Client: My target is the HTH merR-type domain-containing protein from Lactobacillus, possibly just one domain of it.

Target sequence: MSRKYSIGDIARKLNMTTRTIRFYDQKNLVKPESIGENGYRYYGEEQIQRLELINYLRGLNFSIKQIKQLLNDQKGSDSLLLLFQKQIEENDAQIADLKQK

Starting minibinder: SEAELALVEGKKKVFEKALEMQKKVVKKTKKALKKAKKAGDKKLEKKIRKNLAEGGVKVLFFAVRELKKVRDAQ

Predicted structure:
């Protein structure tokens, strides 16, 4: 049986607010693994990894809609190819710029 | 600076690997899907399409964790 975490535990672990985590549940982006008899949301390791991923993508200025499409849509596989290609191109531009200085 | 250049070069290498991994996921899944369609197995088709999405998420997890390592090496 894998470890389970309360919403408060995850908020502290990931430096997120519980409001943000509940928002992702409402948007069907990350659902809790279980809901206890007390009504508390519990999250497992899979959900934590998904939250970490979302946190990183938000830091890259992806919208919730874009993230939902990347993670939940079959077309997301082609979008990931484009994402990685665009990041490589941006890195190449940055490298060229840094070498000029 | 040398630190800034090393950071960006490290990020580029991570994305290059992630791109290669995702291409392999897509190629393997397309082969499996073609076989399932030929067999008329619609339940297997659905499972394979789900596996494609999950494979992409795993590649993205790999990329994010490697980018954290590149950042932290600074």
């Amino acid at each position: 049986m894998s470890r389970k975490y309360s919403i408060g535990d995850i908020a502290r672990k990931l430096n997120m607010t519980t409001r943000t985590i509940r928002f992702y549940d409402q948007k069907n982006l990350v659902k809790p693994e279980s809901i206890g008899e007390n009504g508390y949301r519990y999250y497992g390791e899979e959900q934590i990894q998904r939250l970490e991923l979302i946190n990183y993508l938000r830091g890259l200025n992806f919208s919730i809609k874009q993230i939902k499409q990347l993670l939940n849509d079959q077309k997301g596989s082609d979008s990931l190819l484009l994402l990685f290609q665009k990041q490589i191109e941006e890195n190449d531009a940055q490298i060229a710029d840094l070498k000029q200085k | 600076s040398e630190a800034e250049l090393a950071l960006v070069e490290g990020k580029k290498k991570v994305f290059e690997k992630a791109l290669e991994m995702q291409k392999k996921v897509v190629k393997k899944t397309k082969k499996a899907l073609k076989k399932a369609k030929k067999a008329g197995d619609k339940k297997l088709e659905k499972k394979i399409r789900k596996n494609l999405a999950e494979g992409g998420v795993k590649v993205l997890f790999f990329a994010v964790r490697e980018l954290k390592k590149v950042r932290d090496a600074q």

Consultant: Every structure and binding outcome here comes from prediction, not measurement.

Client: Would V64L tighten or loosen the grip on the target?

Consultant: Neither, the predictions suggest. Val64, on the binder's second helix, lies against the target's Leu53 and Tyr56. The longer leucine keeps both and reaches Glu52, to no evident benefit. The starting design remains the incumbent.

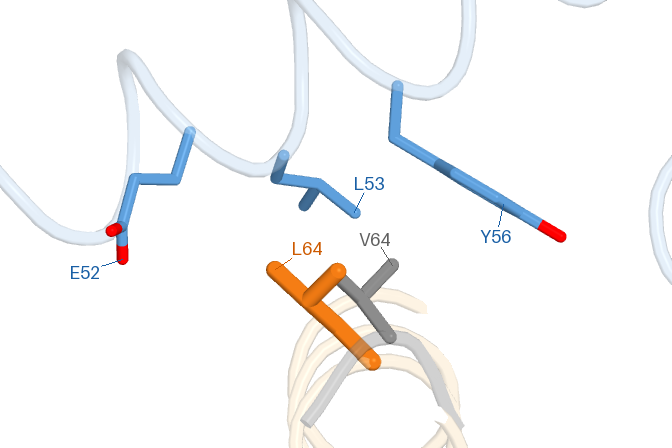
V64L beside target Glu52, Leu53 and Tyr56, with the old side chain gray, the new one orange and target residues blue. Dashes in these pictures mark polar contacts in a single prediction; the text follows the consensus of the predictions, so the two can differ.

Client: How should F15Y/Q22M rank against the incumbent?

Consultant: Level in predicted binding. On the binder's first helix, Tyr15 keeps phenylalanine's contacts with target Phe84, Gln87 and Ile88 and adds a hydrogen bond to Tyr56. Met22 gives up glutamine's hydrogen bond to the target's Ser77 backbone. The gain and loss may cancel.

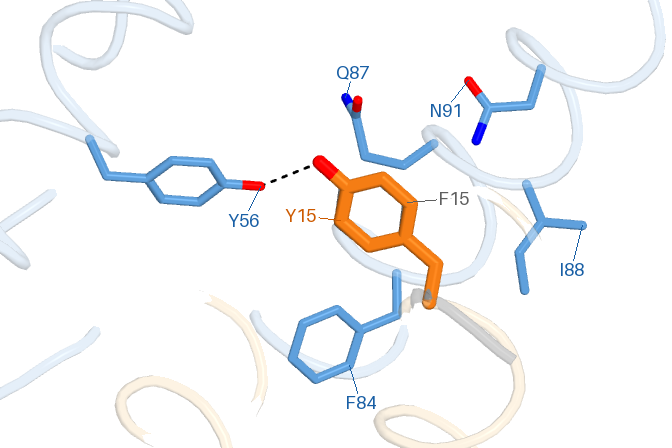
F15Y with target Tyr56, Phe84, Gln87, Ile88 and Asn91.

Client: True or false: F61Y would cost some binding.

Consultant: False; modelled binding is retained. Phe61, on the binder's second helix, rests on target Gln49, Arg50 and Leu53. Tyrosine loses the Arg50 contact, and its hydroxyl finds no hydrogen bond across the interface.

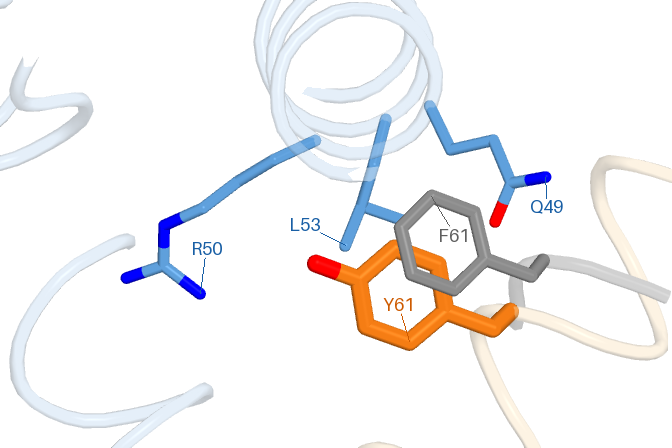
F61Y with target Gln49, Arg50 and Leu53.

Client: Is F61I/R65L something I'd regret ordering?

Consultant: Not really; expected binding is unchanged. The binder's Ile61 keeps only Gln49 of the ring's three target partners. Position 65 merely grazes the target as either arginine or leucine, so its charge probably matters little.

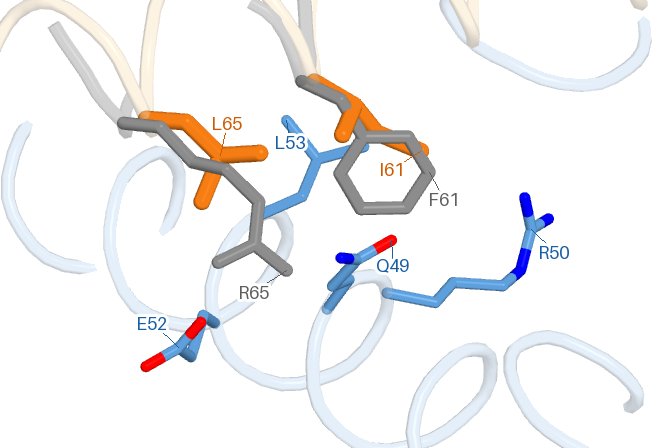
F61I/R65L near target Gln49, Arg50, Glu52 and Leu53.

Client: Judge F61V: does binding drop?

Consultant: No, it is predicted to hold steady. Valine also touches only the target's Gln49, suggesting that the ring's contacts with Arg50 and Leu53 are dispensable in this design.

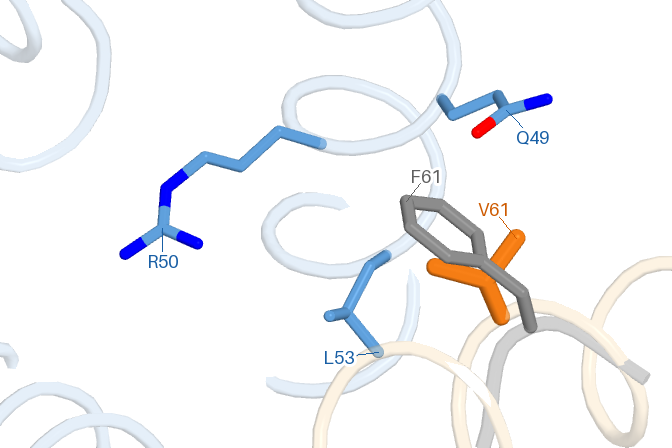
F61V with target Gln49, Arg50 and Leu53.

Client: Would L60I strengthen or weaken the hold?

Consultant: Likely neither, as modelled. The binder's Leu60 sits among target Leu53, Leu57, Leu80 and Phe84. Isoleucine trades Leu57 and Phe84 for Leu70, while binder residues 61 and 64 slip off Leu53. This greasy patch seems to tolerate some repacking.

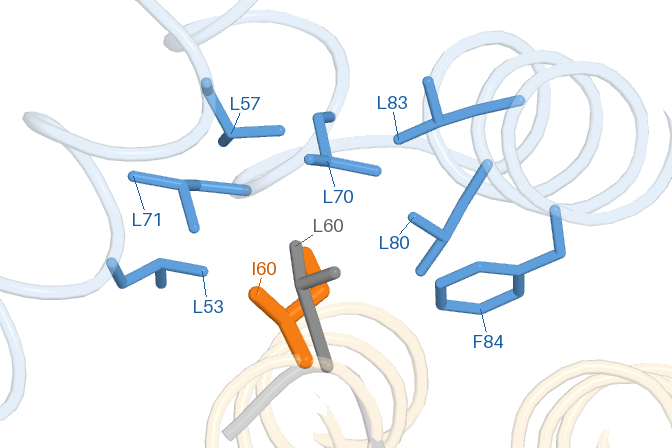
L60I among target Leu53, Leu57, Leu70, Leu80 and Phe84.

Client: Where would K23L rank?

Consultant: Alongside the incumbent in the predictions. Lys23, on the binder's first helix, only brushes target Leu81. Leucine makes a fuller hydrophobic contact there, apparently too peripheral to matter.

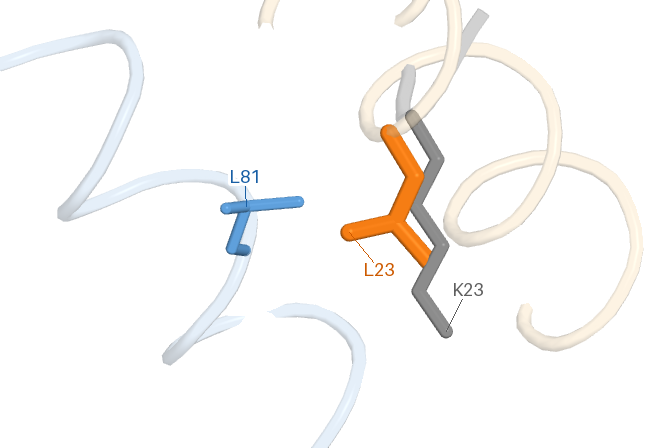
K23L beside target Leu81.

Client: True or false: A18K would sacrifice some binding.

Consultant: True, computed binding falls. Binder Ala18 and its replacement both touch target Phe84, so the contacts alone don't explain it. A long, charged side chain may fit poorly where a methyl group meets an aromatic ring.

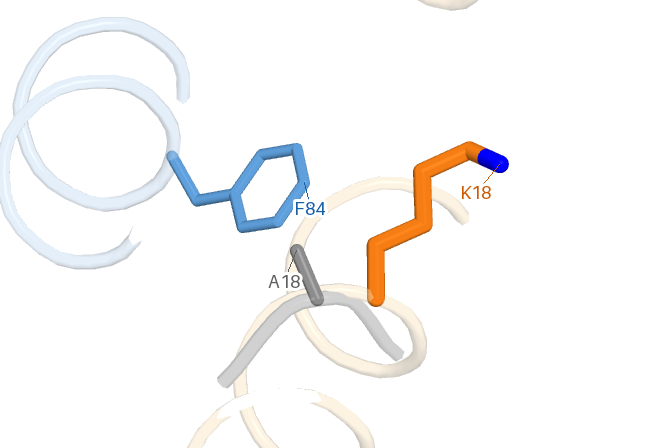
A18K beside target Phe84, with the old binder laid onto the new pose.

Client: Would I regret ordering R49K/L60M?

Consultant: Not really; predicted binding stays the same. The binder's Lys49 touches target Gln74 as arginine does. Met60, flexible and still hydrophobic, keeps all of leucine's target partners and adds Leu83.

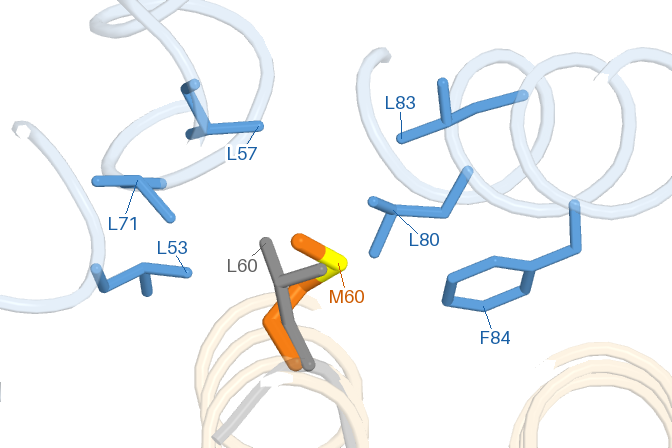
L60M among target Leu53, Leu57, Leu80, Leu83 and Phe84.

Client: Does binding drop with R49N?

Consultant: No, it holds in the model. The shorter, neutral asparagine still meets target Gln74, so binder position 49 seems not to need a positive charge.

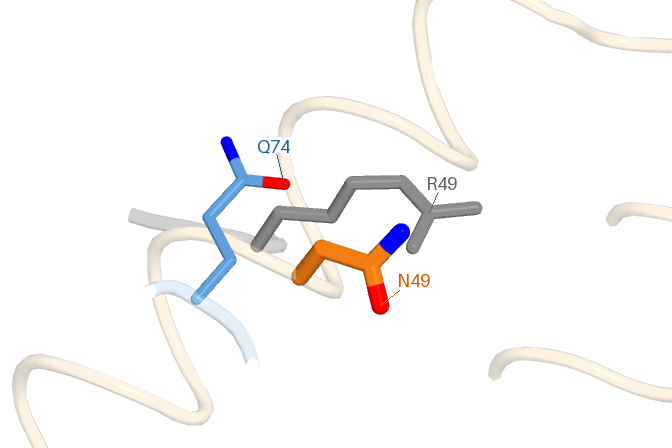
R49N beside target Gln74.

Client: Would F15N/Q22Y tighten or loosen the grip?

Consultant: Neither is expected. Binder Asn15 leaves target Phe84 and hydrogen-bonds to Asn91, while binder Ala63 comes against Phe84. Tyr22 loses the bond to the target's Ser77 backbone, along with its Phe84 contact. Again, one substitution could be masking the other. The starting design is still the incumbent.

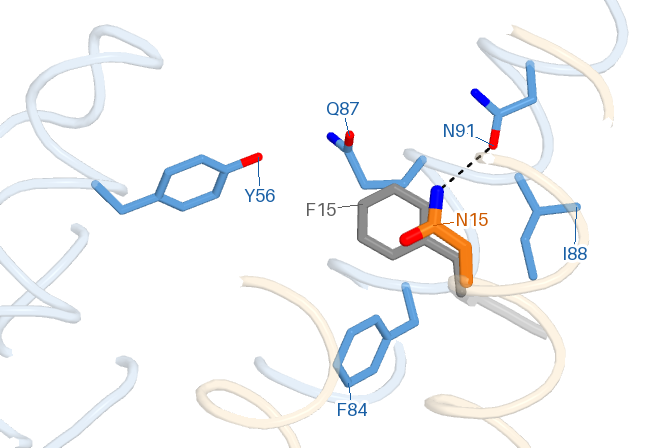
F15N with target Phe84, Gln87, Ile88 and Asn91.

Client: How should F15N/F61Y be ranked?

Consultant: Above the incumbent in predicted binding, so this mutant takes over. Binder Asn15 again bonds to target Asn91, and Gln22 keeps its Ser77 bond. The target's Phe84 loses binder residues 15, 22 and 60 but gains Ala63. Tyr61 covers target Gln49, Arg50 and Leu53. Since F61Y alone makes no difference, I suspect Asn15, though the two may act together.

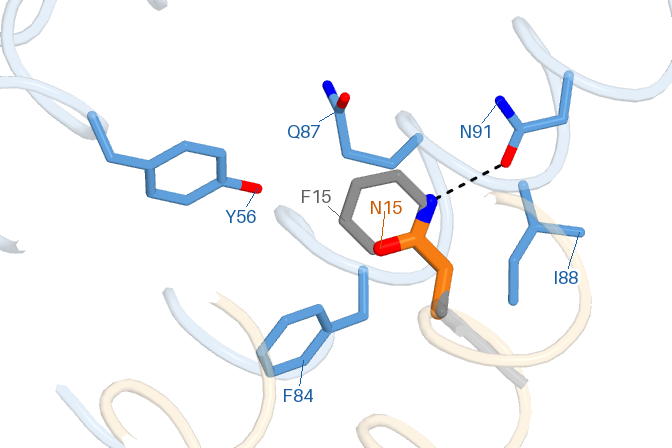
F15N with target Tyr56, Phe84, Gln87, Ile88 and Asn91.

Client: True or false: N15A would cost the new incumbent some binding.

Consultant: True, binding is predicted to weaken. Alanine still touches target Gln87 and Ile88 but cannot hydrogen-bond to Asn91. That suggests the amide itself contributes, and that simply removing the ring is not enough.

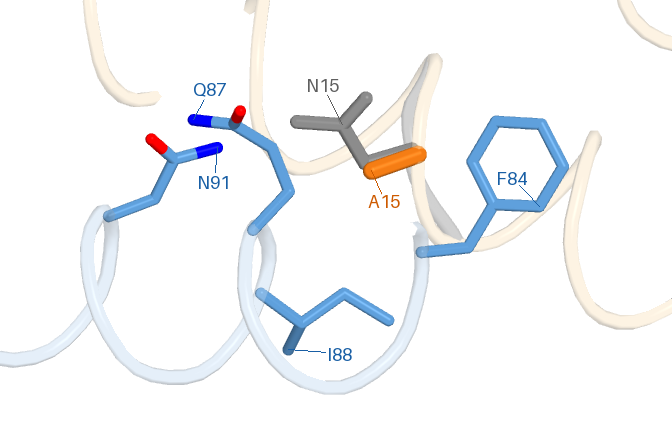
N15A with target Phe84, Gln87, Ile88 and Asn91.

Client: Is A53V an order I'd regret?

Consultant: No, it improves modelled binding and becomes the incumbent. Ala53, on the binder's second helix, hardly reaches target Leu71, Asn72 and Asp73. Valine settles against Asn72, the loop residue Asp73, and Gln74. Its extra methyl groups plausibly fill a gap, even though these neighbors are polar.

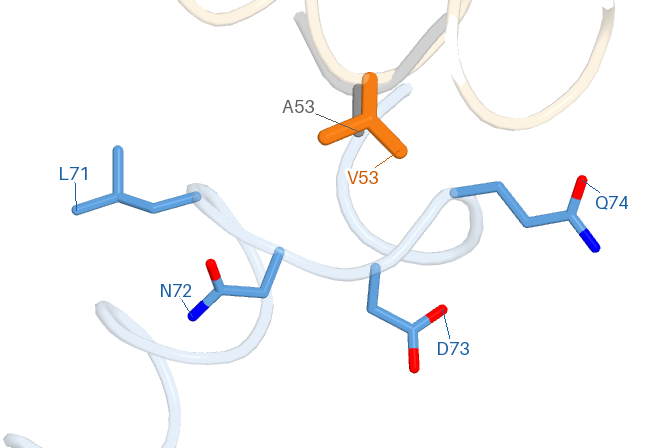
A53V with target Leu71, Asn72, Asp73 and Gln74.

Client: Judge N15F/R49K: does binding fall?

Consultant: Yes, the prediction is a drop. Binder residues 15, 22 and 60 regain target Phe84, but the Asn91 hydrogen bond goes, as do binder Ala63's contact with Phe84 and Val64's with Glu52. Lys49 still touches target Gln74. R49K appears harmless alongside L60M, so losing Asn15 is the likelier cause.

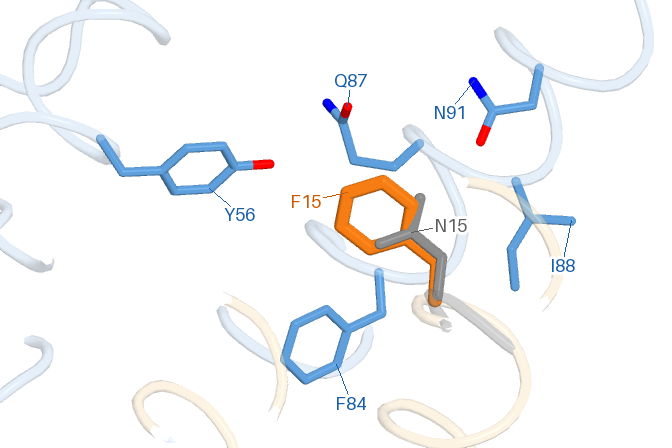
N15F with target Tyr56, Phe84, Gln87, Ile88 and Asn91.

Client: Would L19I make the hold tighter or looser?

Consultant: Probably neither, by the predictions. Leu19, on the binder's first helix, lies on target Leu81, Phe84, Gln85 and Ile88. Isoleucine lets go of Leu81 but keeps the rest, which seems sufficient.

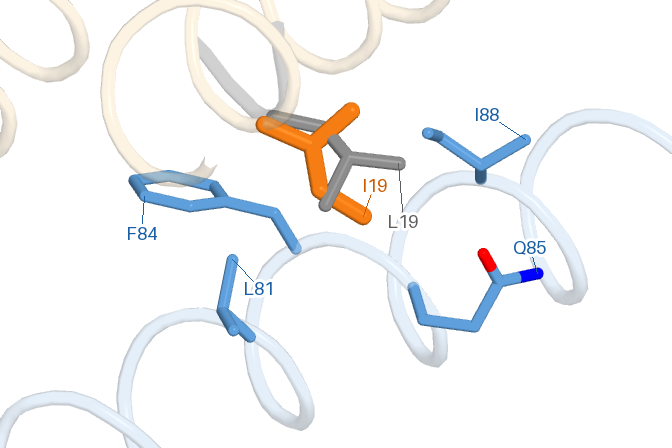
L19I with target Leu81, Phe84, Gln85 and Ile88.

Client: And how does K12R rank?

Consultant: Even with the incumbent in computed binding. Either side chain at binder position 12 touches target Asn91 and forms a salt bridge with Asp92. Arginine also reaches Ile88, with no apparent reward.

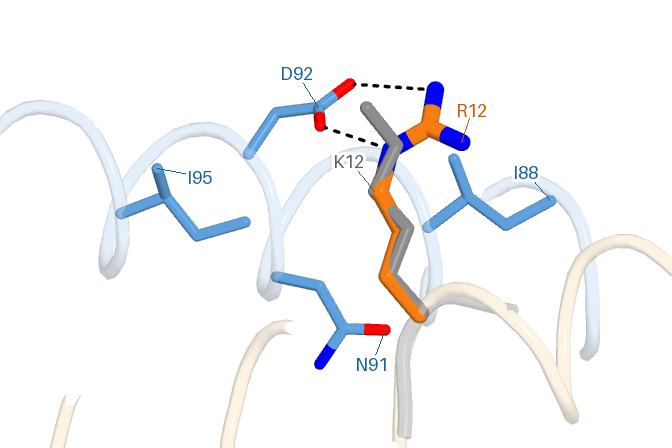
K12R with target Ile88, Asn91, Asp92 and Ile95.

Client: Which design comes out best overall?

Consultant: The F15N/A53V/F61Y mutant, predicted to bind far better than the starting design, with a confidently modelled interface.

Final sequence: SEAELALVEGKKKVNEKALEMQKKVVKKTKKALKKAKKAGDKKLEKKIRKNLVEGGVKVLYFAVRELKKVRDAQ

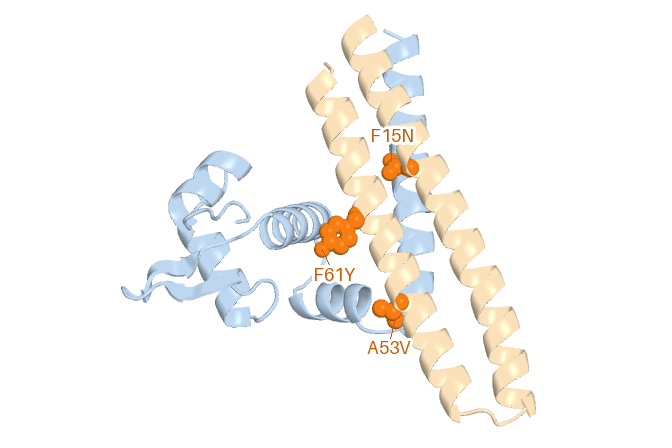
The final complex, with the target pale blue, the binder pale orange and the F15N/A53V/F61Y side chains as orange spheres.

Client: So what does this target want from a binder?

Consultant: The predictions favor a largely hydrophobic face with well-placed polar partners. On the binder's first helix, Leu5 and Val8 cover the area around target Ile95, while Ala18 and Leu19 meet Phe84. Lysine or arginine at 12 pairs with target Asp92, and Gln22 bonds to the Ser77 backbone. The clearest preference is asparagine at 15, facing target Asn91.

On the binder's second helix, valine is favored over alanine at 53, against target Asn72 through Gln74. Val59 and Ala63 flank target Phe84, Val64 and Leu67 meet Tyr56, and Lys68 forms a salt bridge with Glu52. Binder position 60 accepts leucine, isoleucine or methionine against target Leu53 and Leu80, and positions 49 and 61 look permissive, at least in the starting design.

Avoid lysine at binder position 18 and replacing Asn15 with alanine or, probably, phenylalanine. Don't count on extra contact alone, since additions at 23 and 64 leave predicted binding about where it is.